# Shaping a minibinder against KefF

An arginine stands out at the binding site on KefF, the bacterial glutathione-regulated potassium-efflux system ancillary protein. Its long side chain offers a binder both a positive charge to pair with and a surface to rest against.

The target sequence: MSRKVLVLFAHPDLGTSRINRRMVEVLADLNDVTLHDLYAAYPDFNINVRLEQERCTAHDVLVFQHPFYWYSCPALLKQWMDEVLTFGWAYGSKGTALRGKKLLSAISTGGSAQAYTPEGFHGRRVEDLLMPFDQMARLCGMSYLPPFLFHATRGAQDHDIEIHATAYLGQITALRDDGSE

The starting minibinder, 63 residues long: MLRSLADADAVDMDSNPLDLVAELGGENLTAEDEAVVQAYQDETHRRIRRARGLDPDEGARRR

This is the structural model for those sequences.
Amino acid sequence: MSRKVLVLFAHPDLGTSRINRRMVEVLADLNDVTLHDLYAAYPDFNINVRLEQERCTAHDVLVFQHPFYWYSCPALLKQWMDEVLTFGWAYGSKGTALRGKKLLSAISTGGSAQAYTPEGFHGRRVEDLLMPFDQMARLCGMSYLPPFLFHATRGAQDHDIEIHATAYLGQITALRDDGSE
Amino acid sequence: MLRSLADADAVDMDSNPLDLVAELGGENLTAEDEAVVQAYQDETHRRIRRARGLDPDEGARRR
Repeated sequence: MSRKVLVLFAHPDLGTSRINRRMVEVLADLNDVTLHDLYAAYPDFNINVRLEQERCTAHDVLVFQHPFYWYSCPALLKQWMDEVLTFGWAYGSKGTALRGKKLLSAISTGGSAQAYTPEGFHGRRVEDLLMPFDQMARLCGMSYLPPFLFHATRGAQDHDIEIHATAYLGQITALRDDGSE
Repeated sequence: MLRSLADADAVDMDSNPLDLVAELGGENLTAEDEAVVQAYQDETHRRIRRARGLDPDEGARRR
């Protein structure tokens, strides 16, 4: 049986997004892949914690898809983590709900791949800046996968976006269909 | 105007305004580049407020 993938999508302005919107669109017809648009569901930031926990429980792979805001994520995704990952559910001796699941970060950056090197403007690789997400995954018993990154968003041409979206579709499909992990 | 784009109002919420500083060459921005970053930041702010159902212009000041 294939794995189920939950994409927790956090973007405050989907309608004008070029990259993240296309990434969402290529997933629309996939079986066993659920797109959950947090900003559409919770424009008032009033998260239904029980429902979010049920949604996570029903899936084997979680994907955080978002732009890279201040070396992290949009505020609503952070609030989702703060409110949904509760003691006795996500962590603690009885908090086993996420154990054995996989977590993928699918992130867009305005900066180039070179900008995210020790020699570049940001001085750190994106993977190193994602250590808090890695640590959260570990505490909750999840495996944190290598991130899926789209760099240099503002200068991207349509064909670059399509190549990236096709690669994203392939990554998500592989996670869905990979019984060996 | 952005260096690689024709329109200074072409805000890209797929990234953060701090990356625009990196694209424009880092610390020693021209006055023109600074104005572009400021306009980008202001529009980013409006869109974040709109996403929360807030008045995007409340408390904002014309630049």

All structures here are predictions, and every binding outcome is inferred from them rather than measured. Each variant is made from the parent, the best design so far. Replacements are always in the binder.

## The aspartates and the approach to target Arg154

The first variant combines Asp14 to Thr, Asp19 to His, Tyr40 to Gln and Ala51 to Leu. Binder Asp14, in a loop, hydrogen-bonds to target His11, Ser17 and Asn20 and the backbone of Arg18 and Ile19. Binder Asp19, in helix 1, bonds to target Tyr116, His122 and the backbone of Gly110 and Gly111. In helix 2, Tyr40 rests on target Arg154 and Ala51 on target Pro12.

The predicted effect is strongly unfavorable for binding. The variant cannot be placed reliably on the target. Losing the aspartates' hydrogen bonds is a plausible cause, though no replacement is isolated.

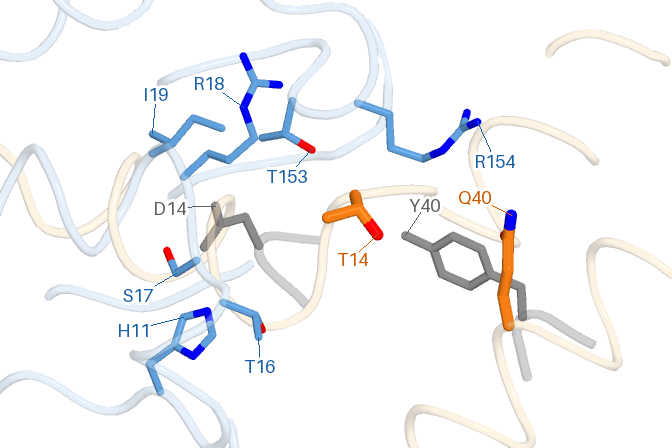
Asp14 to Thr and Tyr40 to Gln, overlaid on the parent's pose near target His11, Ser17 and Arg154, with old side chains gray, new ones orange and target residues blue. Here and below, any dashes link polar atoms that lie close in one sampled model; only those that persist from model to model count as bonds in the text.

Tyr40 to His changes only the ring lying against target Arg154. With this replacement, predicted affinity rises, and the variant becomes the parent. The smaller histidine only grazes the arginine, so the contacts do not explain the gain.

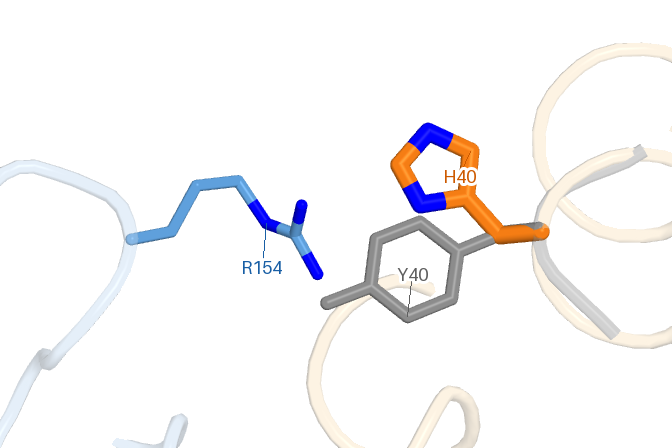
Tyr40 to His beside target Arg154.

## The aromatic loop, target Tyr69 to Tyr71

Ala8 to Pro alters a loop residue with no lasting target contact, while Leu18 to Ile alters a helix 1 residue resting on target Trp70. In the modelled complex, the pair is an affinity-enhancing change and is kept.

Binder Ile18 reaches target Tyr71 and His122 as well as Trp70, and binder Ser15 gains a hydrogen bond to the target's Gly110 backbone. Isoleucine branches nearer the main chain and may fit these rings better, although Pro8, still out of contact, could help by stiffening the loop.

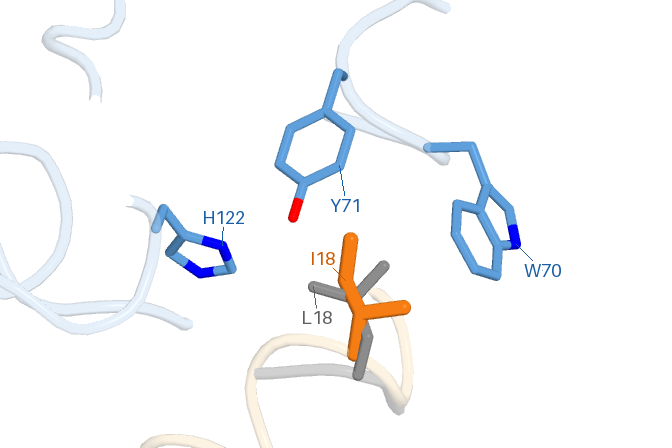
Leu18 to Ile among target Trp70, Tyr71 and His122.

Ala6 to Met, Ala39 to Leu and Thr44 to Phe all replace residues without a stable hold on the target. The computed effect is favorable for binding, and all are carried forward. Binder Phe44 now meets target Tyr69, and binder Ile48 settles against target Pro12, while Met6 and Leu39 stay unengaged. Aromatic packing is the likeliest explanation, but Phe44 is not tested alone.

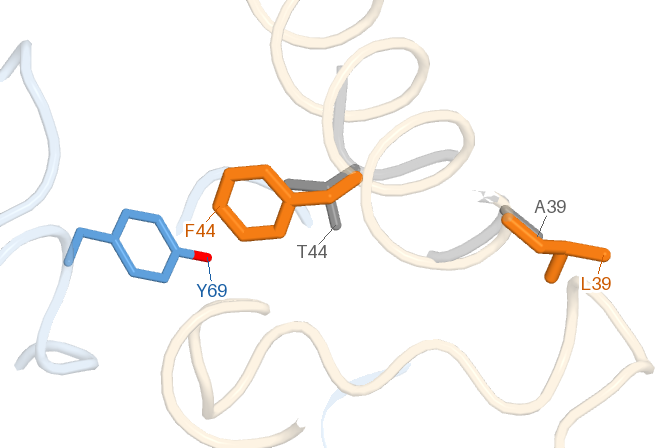
Thr44 to Phe and Ala39 to Leu, with target Tyr69.

His40 to Tyr and Phe44 to Gln alter the residues that graze target Arg154 and cover target Tyr69. With this pair, expected affinity falls, and the parent stays. Tyr40 regains its packing, but Gln44 loses hold of target Tyr69. Hydrogen bonds from the binder's Ala10 backbone to target Arg154 and from binder Ser15 to target Gly110 also vanish. Either replacement could be responsible.

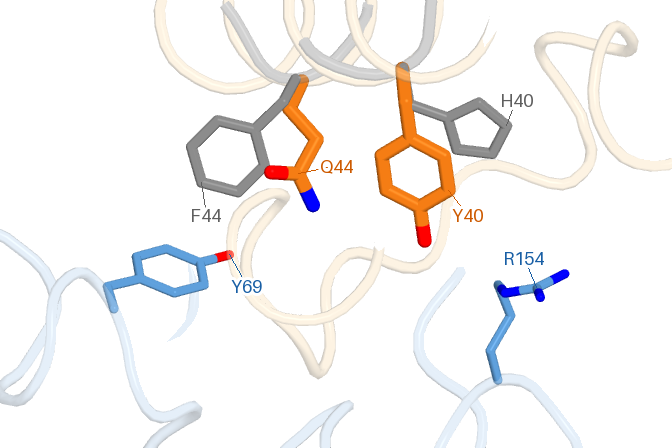
His40 to Tyr and Phe44 to Gln, with target Arg154 and Tyr69.

## Around target Gly110 and Phe121, and the binder's periphery

Asp19 to Leu swaps the carboxylate that bonds to target Gly110, Gly111, Tyr116 and His122 for a hydrocarbon of similar size. This is predicted to be a strongly affinity-reducing change and is dropped. Leu19 touches target Tyr71 and His122, while binder Ile18 loses both. The site apparently needs hydrogen-bond acceptors, and nonpolar contact is no substitute.

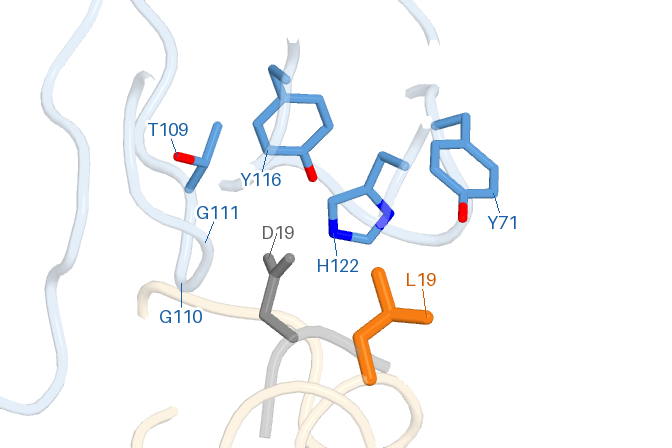
Asp19 to Leu near target Gly110, Gly111, Tyr116 and His122.

Asp33 to Glu lengthens a helix 2 side chain that makes no persistent target contact. The predicted effect is roughly neutral for binding, so the parent is unchanged. Glu33 is likewise unengaged and keeps the same charge, which probably explains the result.

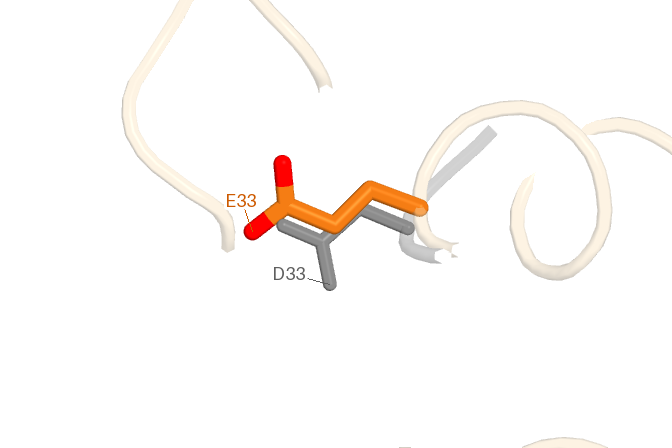
Asp33 to Glu, with no target residue close enough to draw.

Glu27 to Leu, Asp33 to Glu, Gly59 to Phe and Ala60 to Ile come together, all at positions lacking regular target contact. With these replacements, modelled affinity rises, giving a new parent. Only Leu27 reaches the target, brushing Phe121. So light a touch does not clearly explain the gain, though the preceding variant suggests Glu33 contributes little.

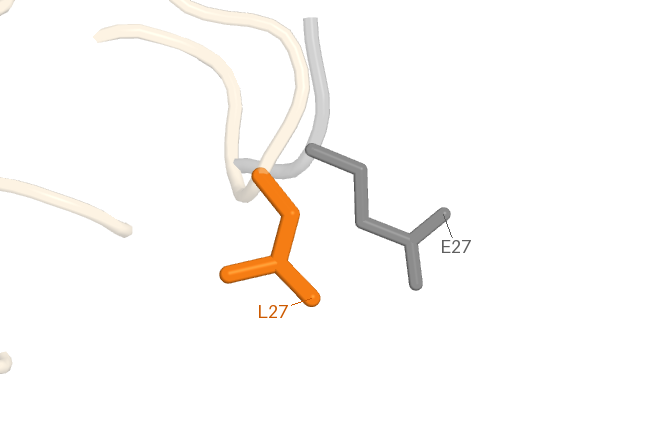
Glu27 to Leu, with no target residue within drawing range.

Ala22 to Trp enlarges a helix 1 residue that sits against target Phe121. For the modelled complex, this is an affinity-reducing change, and alanine stays. Trp22 adds contacts with target Gly111, Ser112 and Ala115, but binder Asp19 loses target Tyr116 and binder Ser15 loses its bond to target Gly110. The bulky ring seems to gain packing at the expense of nearby hydrogen bonds.

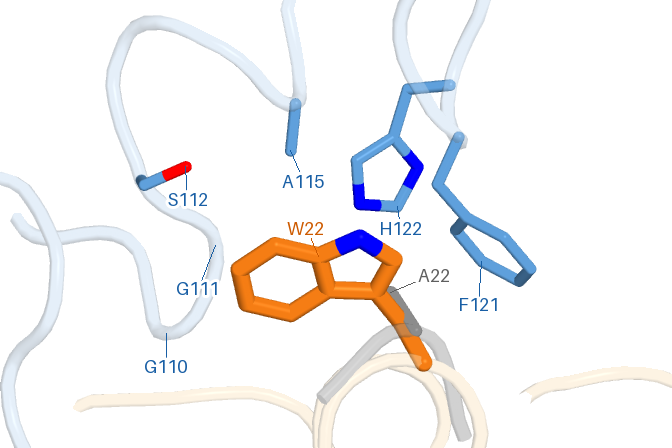
Ala22 to Trp near target Gly111, Ser112, Ala115 and Phe121.

Ile18 to Leu and Ala22 to Tyr alter the contact with target Trp70, Tyr71 and His122 and the contact with target Phe121, respectively. The computed effect is unfavorable for binding, and neither is kept. Leu18 retains only Trp70, while Tyr22 stays on Phe121. Binder Ser15 and Asp19 again lose their bonds to target Gly110 and Tyr116, and binder Leu5 leaves target Arg154. Both poorer fit at position 18 and crowding at 22 may contribute.

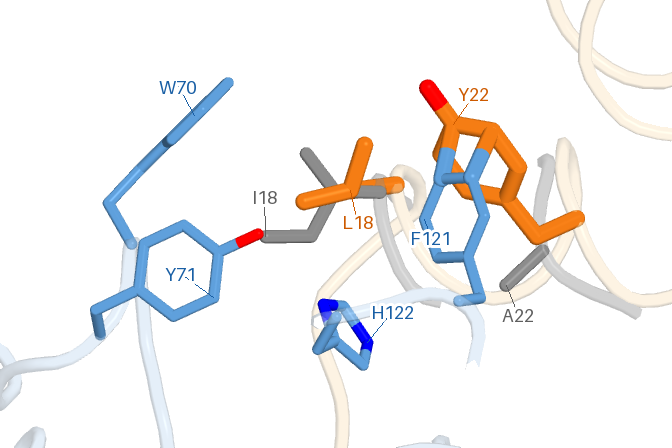
Ile18 to Leu and Ala22 to Tyr, with target Trp70, Tyr71, Phe121 and His122.

## The binder's contact loop and its neighbors

Asn16 to Leu, Asp19 to Glu, Phe44 to Tyr and Arg47 to Thr form the next variant. In the parent, Asn16 and Phe44 lie against target Tyr69, Asp19 holds its hydrogen-bond network, and Arg47 makes a salt bridge with target Asp13 and a hydrogen bond to target Thr16.

With this set, predicted affinity falls sharply, and the parent stands. No dependable bound arrangement emerges. An overlong acid at position 19 or the missing salt bridge could be responsible, but the causes cannot be separated.

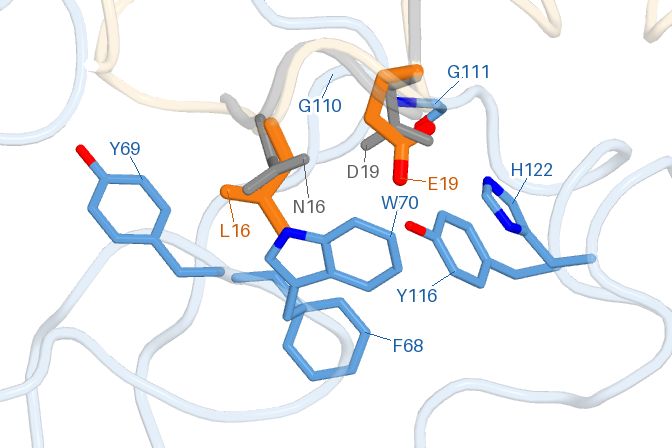
Asp19 to Glu and Asn16 to Leu, overlaid on the parent's pose near target Tyr69, Gly110, Tyr116 and His122.

Ala10 to Glu, Met13 to Phe and Ser15 to Leu surround binder Asp14. The Ala10 backbone bonds to target Arg154, and Ser15 to target Gly110. Met13 touches target Asp13 and bonds through its backbone to target His11 and Tyr69. Together these make a strongly affinity-reducing change in the prediction and are discarded.

Glu10 disengages, Phe13 packs against target His11 and Thr16 but loses the His11 bond, and Leu15 merely touches Gly110. Binder Asp14 gains a backbone bond to target Gly110 yet loses those to target Arg18 and Ile19, suggesting that larger neighbors unseat it.

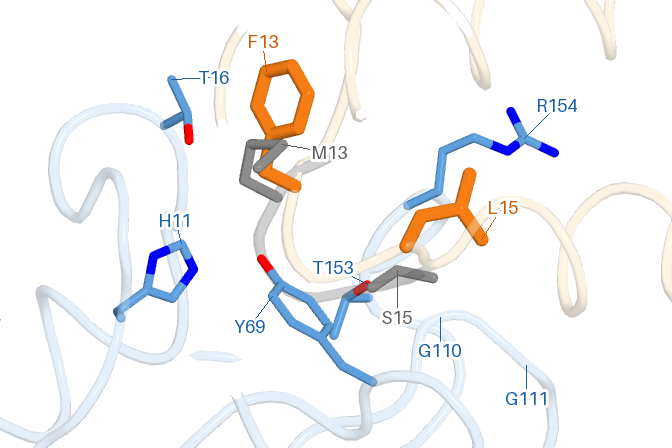
Met13 to Phe and Ser15 to Leu near target His11, Thr16, Tyr69 and Gly110.

Asp12 to Pro replaces a loop residue that hydrogen-bonds to target Thr153 and the Arg154 backbone. The expected effect is strongly unfavorable for binding, so aspartate remains. Pro12 still leans on the arginine but makes neither bond. Binder Leu20 gains packing there, while binder Leu5 and Ala10 lose their hold. Proline probably both removes a polar attachment and reshapes the loop.

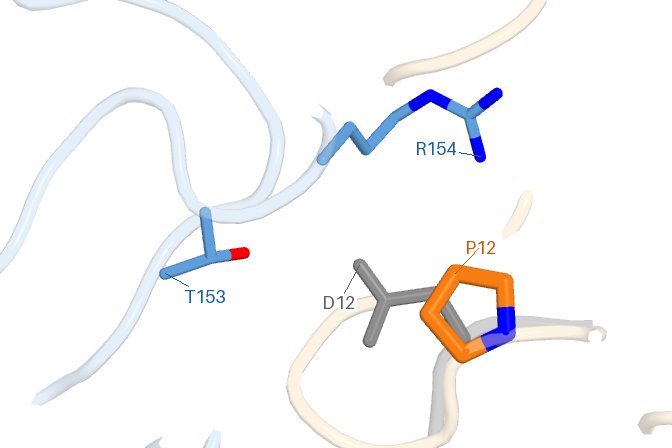
Asp12 to Pro beside target Thr153 and Arg154.

## Helix contacts with target Arg154 and Pro12

Glu23 to Ala and Phe44 to Leu replace a salt-bridge partner of target Arg154 and the ring against target Tyr69. With both, computed affinity falls, and the parent is retained. Neither new side chain keeps a stable contact, and binder Ser15 loses its bond. Binder His40 gains a hydrogen bond to Arg154, which apparently cannot offset the combined losses.

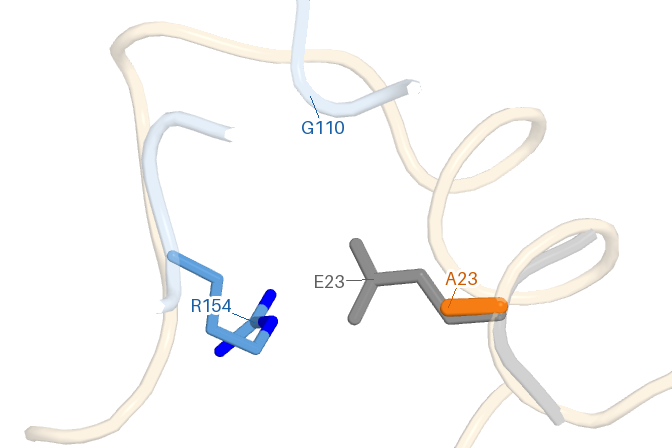
Glu23 to Ala, with target Gly110 and Arg154.

Ala51 to Tyr and Arg52 to Tyr alter helix 2, where Ala51 meets target Pro12 and Tyr39, and Arg52 meets target Phe45. The pair is modelled as a strongly affinity-reducing change and is set aside. The tyrosines keep Pro12 and Phe45, but the Tyr39 contact disappears, as does binder Asp19's packing on target Tyr116. A ring may not fit where alanine sat, though these modest contact changes do not fully explain so large a drop.

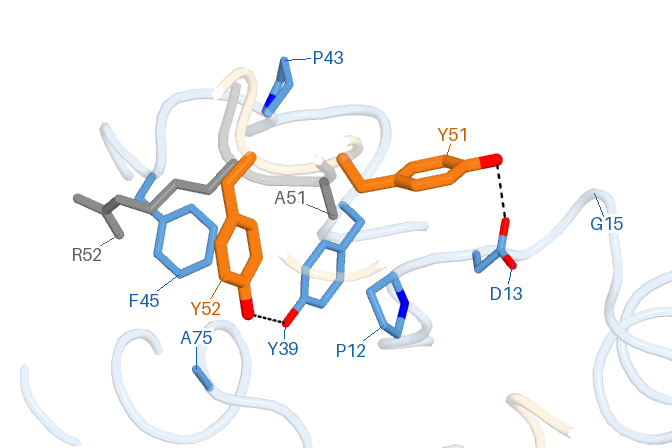
Ala51 to Tyr and Arg52 to Tyr near target Pro12, Tyr39 and Phe45.

Leu20 to Tyr enlarges a helix 1 residue that just brushes target Arg154. The predicted effect is unfavorable for binding, and leucine stays. Tyr20 lies more fully against the arginine, but binder Ala10 loses its bond there and binder Asp19 loses target Tyr116. Added bulk again seems to displace polar contacts.

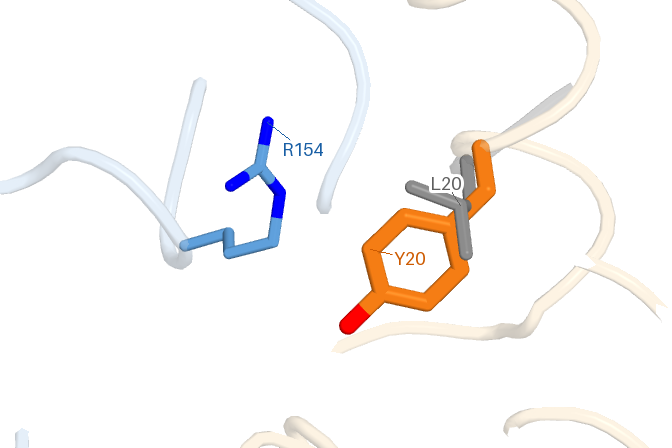
Leu20 to Tyr beside target Arg154.

## The whole interface

The best design carries Ala6 to Met, Ala8 to Pro, Leu18 to Ile, Glu27 to Leu, Asp33 to Glu, Ala39 to Leu, Tyr40 to His, Thr44 to Phe, Gly59 to Phe and Ala60 to Ile. Its predicted binding is far better than the starting design's, and its interface is modelled with confidence.

Its sequence: MLRSLMDPDAVDMDSNPIDLVAELGGLNLTAEEEAVVQLHQDEFHRRIRRARGLDPDEFIRRR

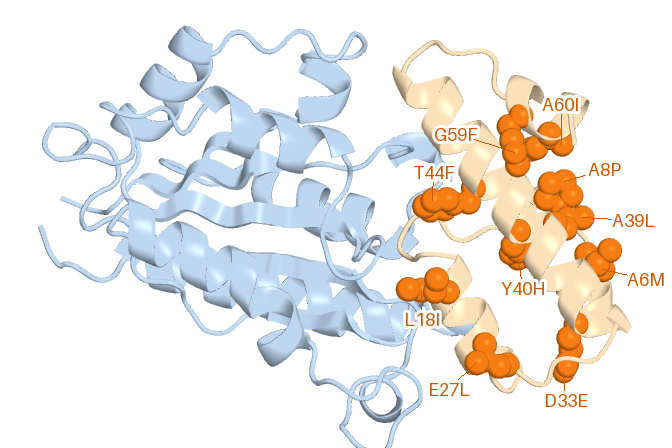
The final complex, with the target pale blue, the binder pale orange and side chains that differ from the start as orange spheres.

The predictions favor a polar core of binder aspartates at positions 12, 14 and 19, bonding to the target's backbone and side chains. Single replacements support Asp12 and Asp19, while the case for Asp14 rests on its contacts and on combined variants. Binder Met13 and Ser15 extend this network, and Glu23 and Arg47 supply opposite charges for target Arg154 and Asp13.

Around that core, the favored designs have nonpolar side chains of fitting shape: Ile18 against target Trp70, Tyr71 and His122, Phe44 against target Tyr69, and small alanines at 22 and 51. Histidine is preferred to tyrosine at binder position 40. The predictions argue against removing the aspartates, crowding their loop, or adding large rings at 20, 22 or the 51 and 52 pair. On this surface, extra packing is not expected to pay when it costs established hydrogen bonds.